# Side-chain choices in a minibinder against nucleoside 2-deoxyribosyltransferase

The binder covered a largely helical surface of nucleoside 2-deoxyribosyltransferase. A nonpolar patch of leucine, isoleucine and proline lay in the middle, bordered by aromatic, polar and charged side chains. The 84-residue minibinder met this surface mainly with its first two helices.

Target sequence: MKVIYPTNPIDVQGIKIFLAGTIDMGNSTDWQQKIIDDFQDLYKEREIVILNPRRDNWDSSWIQSIENKQFNDQVNWELDALEKSDFIIMFFDKNSKSPISLLELGLFADSGKMLVCCEEGFWRKGNIDIVCKRKGIPTFKTLDDLIKALKIKIN

Starting binder: SIFEKRLKKLIKKALREIEKKPGFDVSLYLFYIALEYFYETYGENMSPSSRKKLKSIIDILKKILFYGESPSKYREEIKEILKQ

Co-folded model of the target and the binder:
Amino acid sequence: MKVIYPTNPIDVQGIKIFLAGTIDMGNSTDWQQKIIDDFQDLYKEREIVILNPRRDNWDSSWIQSIENKQFNDQVNWELDALEKSDFIIMFFDKNSKSPISLLELGLFADSGKMLVCCEEGFWRKGNIDIVCKRKGIPTFKTLDDLIKALKIKIN
Amino acid sequence: SIFEKRLKKLIKKALREIEKKPGFDVSLYLFYIALEYFYETYGENMSPSSRKKLKSIIDILKKILFYGESPSKYREEIKEILKQ
């Protein structure tokens, strides 16, 4: 298993799993790391590629040093990851608003590659549930249930 | 910020999808929710031109979602917004 972060190349061999959804630093759990930790030992020898838009070393001094080119490259990387992934995992943290994730869900709703976990209490959970039901997008009550379903799909 | 730049690109992609749709699509409701949130949260910090464009997009989505209008009715207006 390999984990790729922005803006490293994503055109590599393996099943590509993009970890879309809440990245609200400081107000949300690192759910992306939870998936990586769960997969790390089990898929050590498998050609599985985790595309993680969340950086480990986020701080204000690093953000202030980002040039326009690096910034644009990260935006393009995230769009490429959405399009080129085999699976899009989308998690909505109940403590977040996640408007970019709402746009991404709408944009990729017909892709056939999404798995969605929206926590109870998320401010627009009712709208997400209706859209996912009508589009045939699998939804899960917990991230653990989503992970179990993902493992079956990548077997 | 990184999120603001990503938002602009996602809005452009969403507008192209709206332009292509022959009629109502429930996924447009997610676009409406997200764009309304940005308008209410950041609208006063935007240039007058950008704020007006965002409001126009939201009004188009309202007409499609809540007034039964076809996305094709707004195809030329959407094309103009995409040109800036």

All structures and effects described here came from computation, with none measured experimentally. Each design was built from the current lead, the best design up to that point, and compared with it.

## 1. Binder positions 33 and 35

The first design changed isoleucine 33 to glutamine and leucine 35 to tyrosine, both in helix 2. Ile33 had rested against the target's Trp123, Arg124 and Asn127, and Leu35 against its Leu103.

The result was a large predicted loss, so the starting binder remained the lead. Gln33 hydrogen-bonded to Arg124 but left Trp123 and Asn127, while Tyr35 still met Leu103. The new bond may have been poor compensation for nonpolar packing, although the bulkier tyrosine could also have contributed.

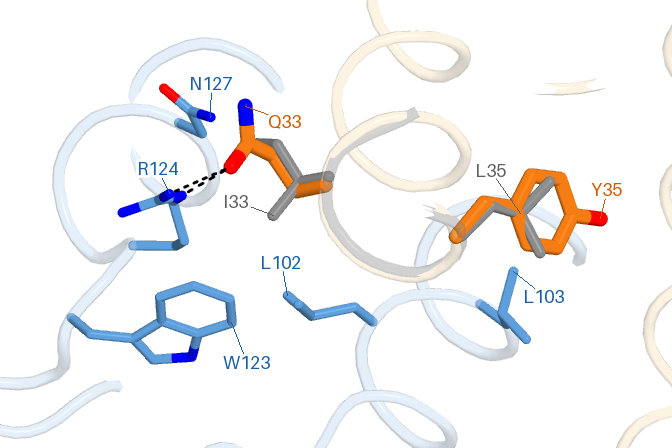
Isoleucine 33 to glutamine and leucine 35 to tyrosine near target Leu103, Trp123, Arg124 and Asn127, with old side chains gray, new ones orange and target residues blue. These views use one predicted model apiece and draw its polar contacts as dashes; the discussion ignores those that don't recur across predictions.

## 2. Binder position 3

In helix 1, the substitution was phenylalanine 3 to methionine. The ring had only grazed the target's Ile100.

This was computed to be favorable and became the current lead. Met3 packed against Ile100, and binder Lys5 gained a hydrogen bond to target Asn68. A flexible chain probably fitted this spot more easily than a rigid ring.

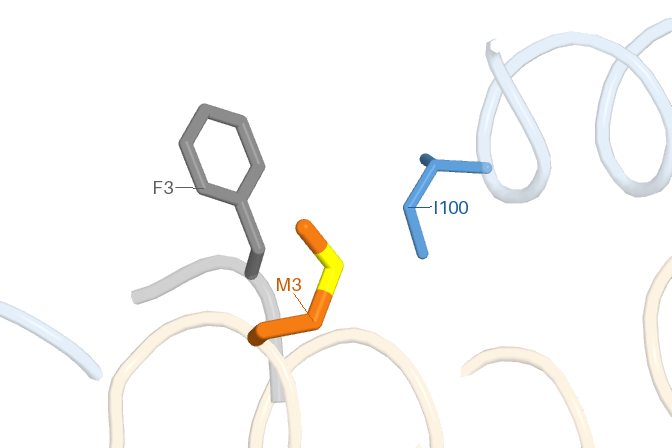
Phenylalanine 3 to methionine beside target Ile100.

## 3. Binder positions 31 and 37

Phenylalanine 31 to alanine was paired with tyrosine 37 to aspartate. Phe31 had covered the target's Leu103, Gly106 and Leu107, and Tyr37 had lain against Lys97, Pro99 and Trp123.

A large predicted loss followed, with no reliable binding position, and the design was dropped. Removing both rings presumably stripped helix 2 of much of its packing surface, but their separate roles were unresolved.

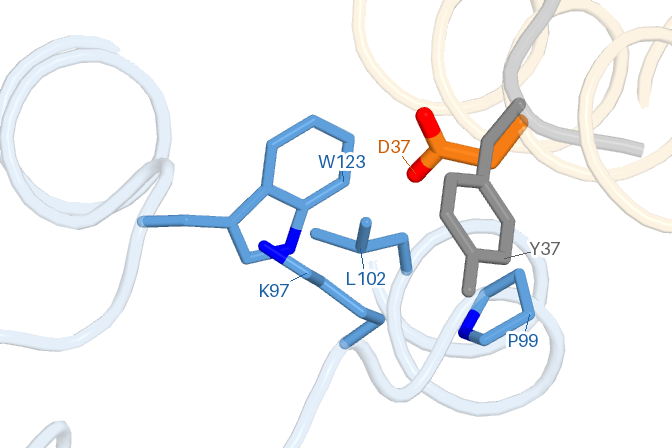
Tyrosine 37 to aspartate, overlaid on the lead's pose, with target Lys97, Pro99 and Trp123.

## 4. Binder positions 10 and 37

This design changed leucine 10 to phenylalanine and tyrosine 37 to tryptophan. Leu10 had sat among the target's Ile100, Leu103 and Glu104, while Tyr37 met Lys97, Pro99 and Trp123.

The pair was computed to be strongly unfavorable and was discarded. The binder could not be placed with confidence. Both replacements were larger, so crowding at either site was a plausible cause.

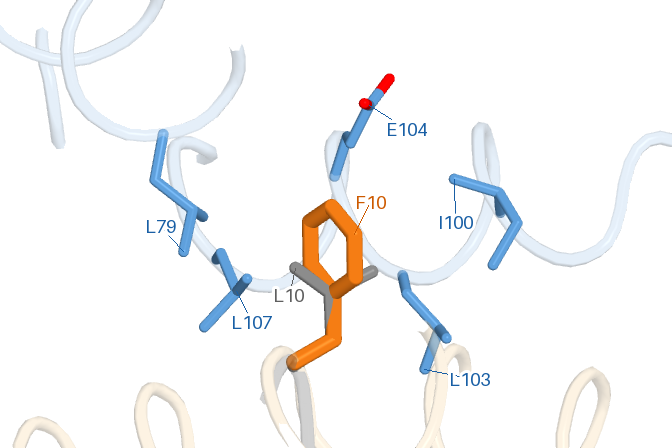
Leucine 10 to phenylalanine among target Leu79, Ile100, Leu103, Glu104 and Leu107.

## 5. Binder position 2

Near the start of helix 1 came isoleucine 2 to methionine. Ile2 had touched the target's Ile63 and Phe71.

The prediction was essentially unchanged, and the lead stayed. Met2 kept only the Phe71 contact, suggesting that this peripheral position did not need a particular shape.

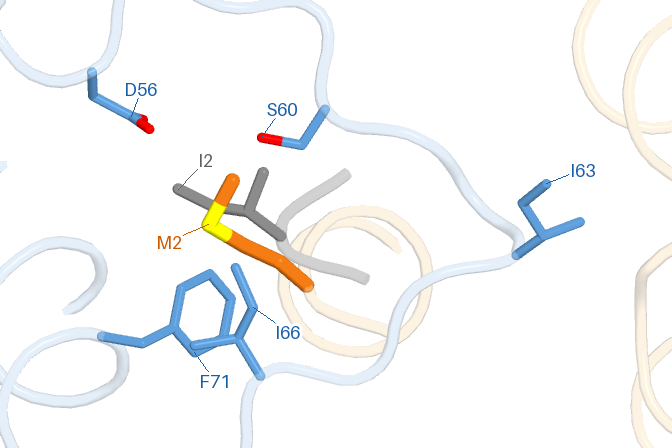
Isoleucine 2 to methionine near target Ile63 and Phe71.

## 6. Binder positions 3 and 9

Methionine 3 to tryptophan accompanied lysine 9 to tyrosine. Met3 had packed against target Ile100. Lys9 had hydrogen-bonded to the target's Asn72 and Asn76 while lying across Val75 and Leu79.

The combination was computed to be neutral and was not adopted. Trp3 scarcely reached Ile100, and Tyr9 kept the nonpolar contacts without the hydrogen bonds. The contacts did not explain why this cost nothing, though the tyrosine ring may have compensated.

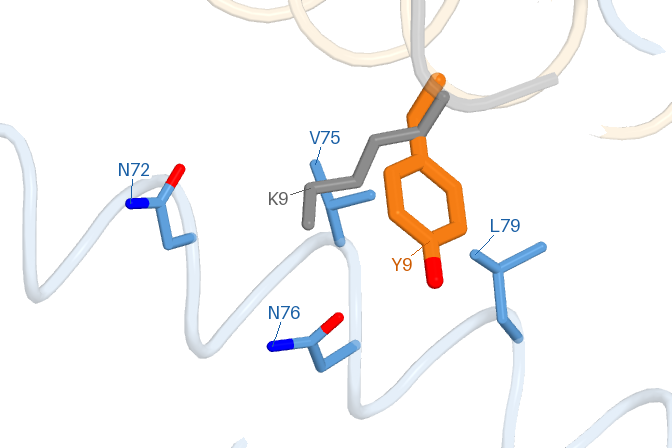
Lysine 9 to tyrosine beside target Asn72, Val75, Asn76 and Leu79.

## 7. Binder positions 6 and 13

Helix 1 received arginine 6 to lysine and lysine 13 to methionine. Arg6 had lain on the target's Val75 and Ile100 and formed a salt bridge with Glu78. Lys13 had bridged to target Glu83 and touched Leu107.

Together they gave a predicted gain, and both were carried forward. Lys6 retained the packing and paired with both Glu78 and Glu104, as arginine had in the starting model. Met13 gave up the Glu83 bridge but stayed on Leu107. Lysine may have fitted better between the acids, or an uncharged chain may have better suited the leucine surface.

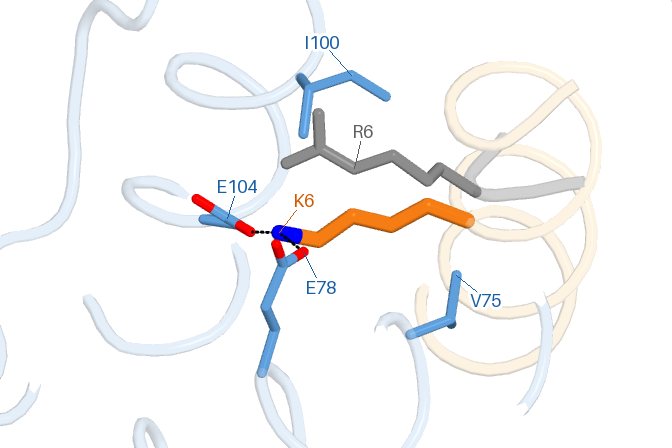
Arginine 6 to lysine with target Val75, Glu78, Ile100 and Glu104.

## 8. Binder positions 17 and 31

The substitutions were glutamate 17 to lysine in helix 1 and phenylalanine 31 to tyrosine in helix 2. Glu17 had only brushed target Leu107, whereas Phe31 covered Leu103, Gly106 and Leu107.

This design was computed to be favorable and took over as the current lead. Lys17 packed against Leu107, and Tyr31 preserved the ring's contacts while hydrogen-bonding to the Gly106 backbone. Binder Ser27 also bonded to that backbone, and binder Met13 reached target Phe108. Glycine leaves the main chain accessible, which probably suited the hydroxyl, but the lysine's longer hydrocarbon stem could also have helped.

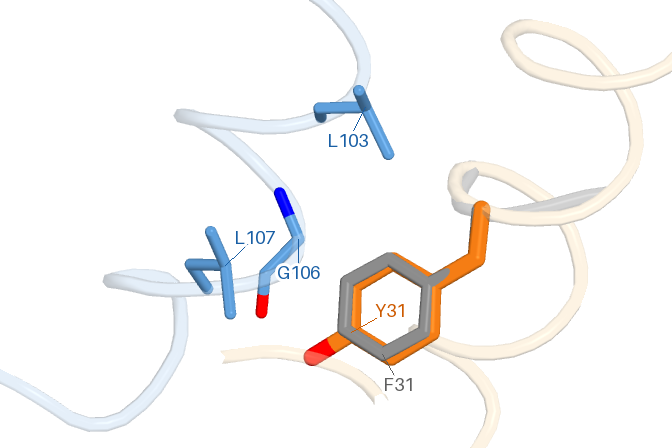
Phenylalanine 31 to tyrosine over target Leu103, Gly106 and Leu107.

## 9. Binder position 30

Helix 2 carried a single substitution, leucine 30 to lysine. Leu30 had nestled among the target's Leu102, Leu105, Gly106 and Val131.

The predicted loss was large, and the lead kept its leucine. The binder adopted a different pose, with Lys30 against target Ile152. The original nonpolar site probably could not accommodate a charge that had to shed water without gaining a partner.

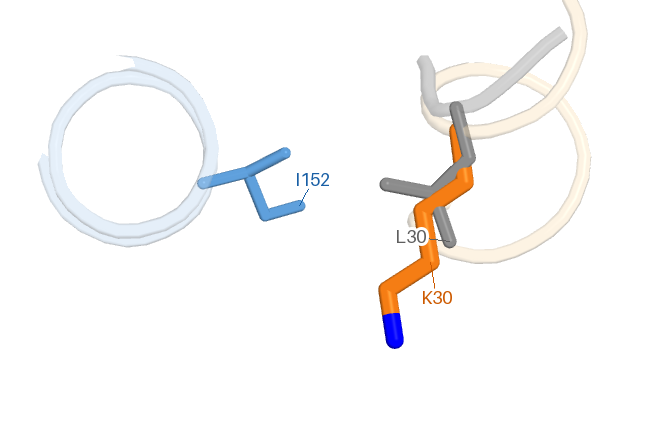
Leucine 30 to lysine, with the earlier binder overlaid on the variant's pose and target Ile152 drawn.

## 10. Binder positions 17 and 31

Lysine 17 to tryptophan was combined with tyrosine 31 to tryptophan. Both old residues had touched target Leu107, and Tyr31 also met Leu103 and bonded to the Gly106 backbone.

These were computed to be highly unfavorable and were left behind. Trp17 lost Leu107 and only skimmed target Asp110. Trp31 kept the packing, but its hydrogen bond went to the Leu103 backbone. Two bulky rings may have fitted poorly here, although the contacts alone did not account for so large an effect.

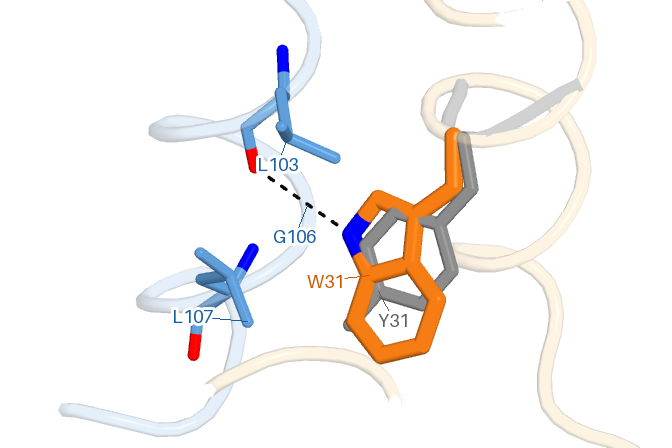
Tyrosine 31 to tryptophan with target Leu103, Gly106 and Leu107.

## 11. Binder positions 7 and 30

This design introduced leucine 7 to glutamine and leucine 30 to glutamine. Leu7 had made marginal contact with the target's Ile100 and Leu103, while Leu30 filled the site around Leu102, Leu105, Gly106 and Val131.

The lead stood, as the predicted loss was large and no dependable pose emerged. Alongside the lysine result, this suggested that position 30 disliked even an uncharged polar group. Gln7 could also have played a part.

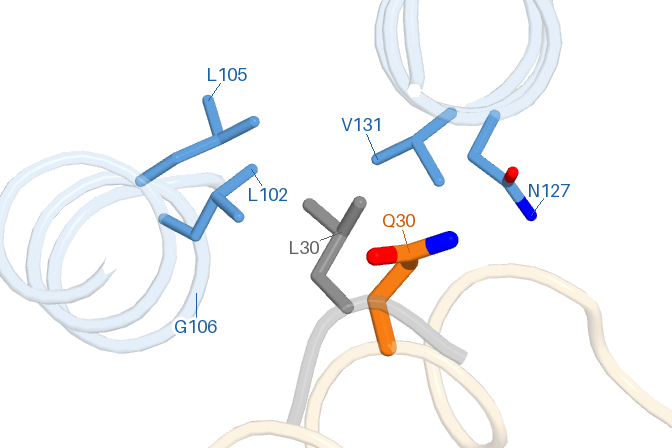
Leucine 30 to glutamine among target Leu102, Leu105, Gly106 and Val131.

## 12. Binder position 5

The substitution in helix 1 was lysine 5 to arginine. Lys5 had leaned on the target's Asn68 and Phe71.

No appreciable change was predicted, so lysine stayed. Arg5 kept those contacts and added a hydrogen bond to Asn68. At this edge of the interface, the bond may simply have replaced one to water.

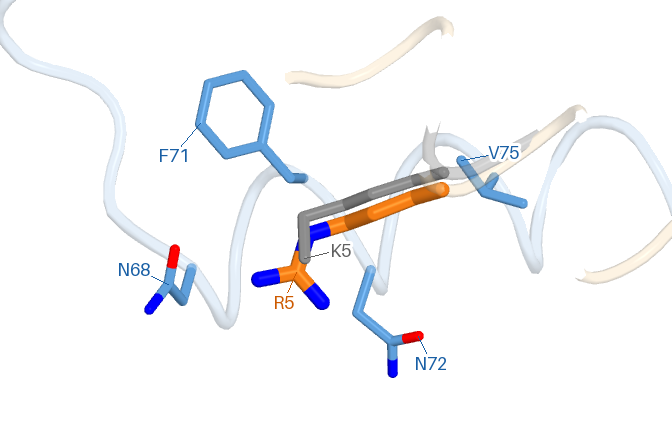
Lysine 5 to arginine near target Asn68 and Phe71.

## 13. Binder positions 14 and 37

Alanine 14 to valine came with tyrosine 37 to valine. Ala14, in helix 1, had been just within reach of target Leu107, and Tyr37 had spanned Lys97, Pro99 and Trp123.

The design was computed to be very unfavorable and was set aside. Its placement on the target was uncertain. Valine could hardly cover the area of a tyrosine ring, and its branched shape is poorly suited to helices, which could have mattered at either position.

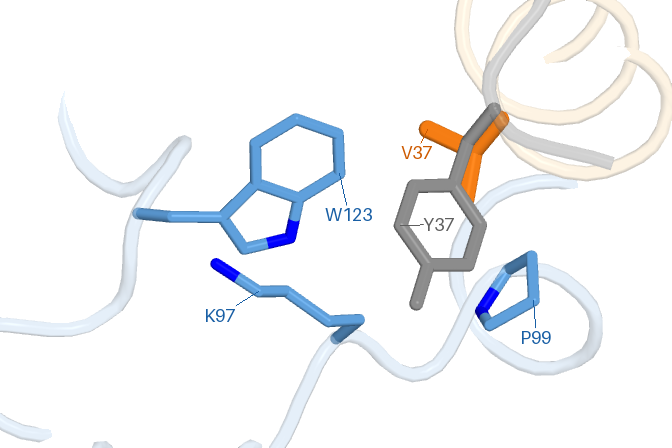
Tyrosine 37 to valine, overlaid on the lead's pose, with target Lys97, Pro99 and Trp123.

## 14. Binder positions 2 and 7

This design changed isoleucine 2 to tyrosine and leucine 7 to methionine. Ile2 had touched the target's Phe71 and Gln74, and Leu7 had grazed Ile100 and Leu103.

It was computed to be about level with the lead, which was retained. Tyr2 extended to Val75 and Glu78, hydrogen-bonding to the latter, while Met7 packed against Ile100 and Leu103. The added contacts brought no evident benefit, perhaps because they lay at the margins.

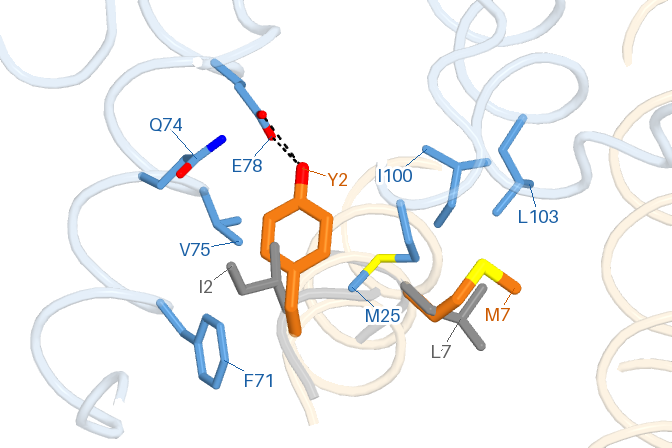
Isoleucine 2 to tyrosine and leucine 7 to methionine near target Phe71, Glu78, Ile100 and Leu103.

## 15. Binder positions 27 and 35

Helix 2 received serine 27 to alanine and leucine 35 to methionine. Ser27 had sat against target Gly106 and bonded to its backbone, and Leu35 had touched Leu103.

Neither a gain nor a loss was predicted, and the lead was unchanged. Ala27 stayed on Gly106 without the bond, while Met35 drew back from Leu103. The serine hydroxyl thus appeared dispensable, at least with another small residue in its place.

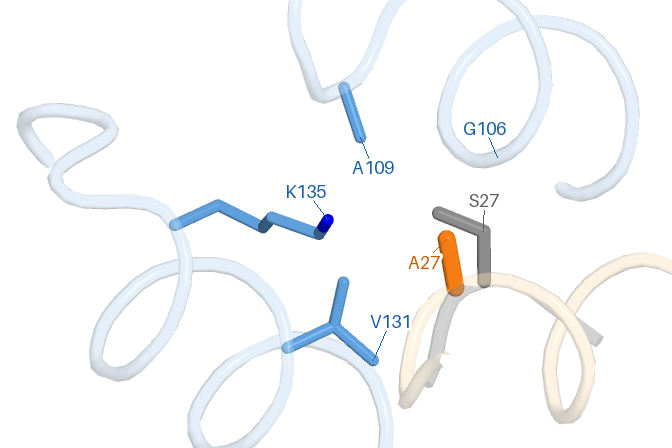
Serine 27 to alanine near target Gly106, Ala109, Val131 and Lys135.

## 16. Binder positions 33 and 37

Isoleucine 33 to glutamate was joined by tyrosine 37 to aspartate. The old residues had shared target Trp123, with Ile33 also on Arg124 and Asn127, and Tyr37 on Lys97 and Pro99.

A large predicted loss kept this design from advancing. In an altered pose, Glu33 formed a salt bridge with target Lys153, and Asp37 found no consistent partner. Despite its arginine and lysine, the original site apparently called for nonpolar coverage more than opposite charges.

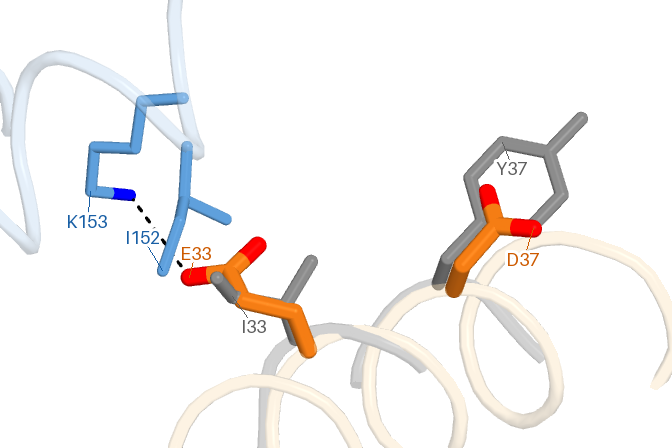
Isoleucine 33 to glutamate and tyrosine 37 to aspartate, with the earlier binder overlaid on the variant's pose and target Ile152 and Lys153 drawn.

## 17. Binder positions 5 and 7

The substitutions were lysine 5 to glutamine and leucine 7 to phenylalanine. Lys5 had met the target's Asn68 and Phe71, and Leu7 had lightly touched Ile100 and Leu103.

The computed effect was negligible, leaving the lead in place. Gln5 retained only Phe71, while Phe7 packed against Ile100 and Leu103. Both positions seemed tolerant, consistent with the earlier arginine and methionine variants.

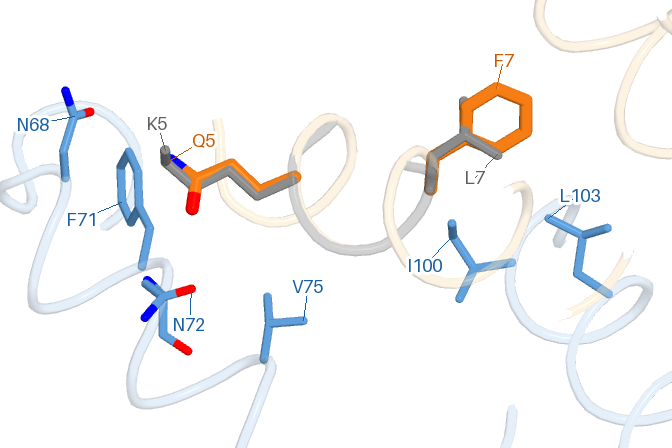
Lysine 5 to glutamine and leucine 7 to phenylalanine near target Asn68, Phe71, Ile100 and Leu103.

## 18. Binder positions 3 and 34

Methionine 3 to isoleucine was paired with alanine 34 to leucine. Met3 had rested on target Ile100, and Ala34, in helix 2, on Pro99 and Leu103.

The outcome was a large predicted loss, and neither substitution was kept. No convincing pose was found. Since even alanine reached the target at position 34, leucine may have wedged the surfaces apart, though an effect of Ile3 could not be excluded.

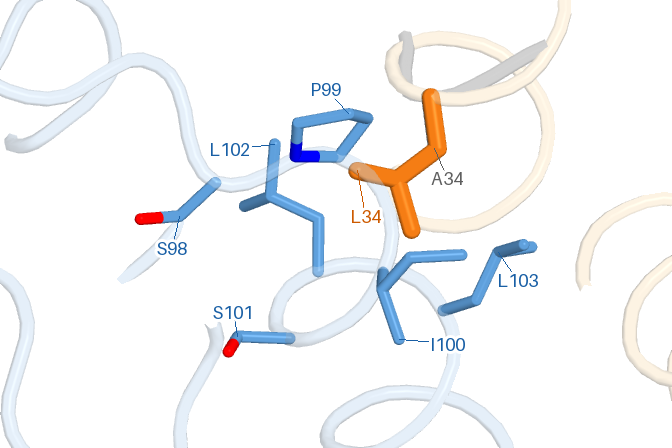
Alanine 34 to leucine, overlaid on the lead's pose, with target Pro99, Leu102 and Leu103.

## The resulting binder and the target's preferences

Design 8 was the best overall, with a large predicted gain over the start and a confidently modelled interface. It carried phenylalanine 3 to methionine, arginine 6 to lysine, lysine 13 to methionine, glutamate 17 to lysine and phenylalanine 31 to tyrosine.

Final sequence: SIMEKKLKKLIKMALRKIEKKPGFDVSLYLYYIALEYFYETYGENMSPSSRKKLKSIIDILKKILFYGESPSKYREEIKEILKQ

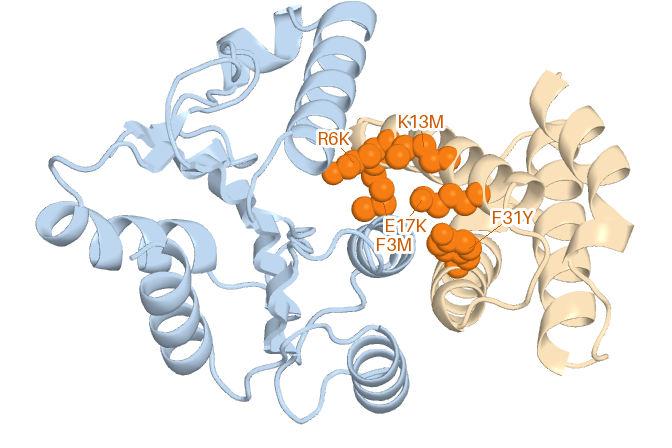
The whole final complex, with the target pale blue, the binder pale orange and side chains differing from the start as orange spheres.

The predictions favored a closely fitted, mostly nonpolar face on helix 2. The clearest case was binder Leu30, in the site around target Leu102, Leu105 and Val131. Paired substitutions also supported keeping binder Tyr31 over target Gly106, nonpolar Ile33 and aromatic Tyr37 beside target Trp123, and small Ala34 against target Pro99. Every design that replaced Tyr37 showed a large predicted loss, though none changed it alone.

On helix 1, the predictions favored flexible Met3 against target Ile100, Lys6 between the target's Glu78 and Glu104, and Leu10 on the central patch. Met13 and Lys17 supplied long chains against target Leu107. Binder positions 2, 5, 7, 9 and 27 accepted some variation, and extra contacts at 2, 5 and 7 brought no computed gain.

The changes to avoid, by these predictions, were charged or polar groups at binder positions 30 and 33, removal of the rings at 31 and 37, and added bulk at 10, 34 or 37 or from tryptophans at 17 and 31. Only lysine at position 30 was shown to be unfavorable on its own, so the other cautions remained inferences from pairs.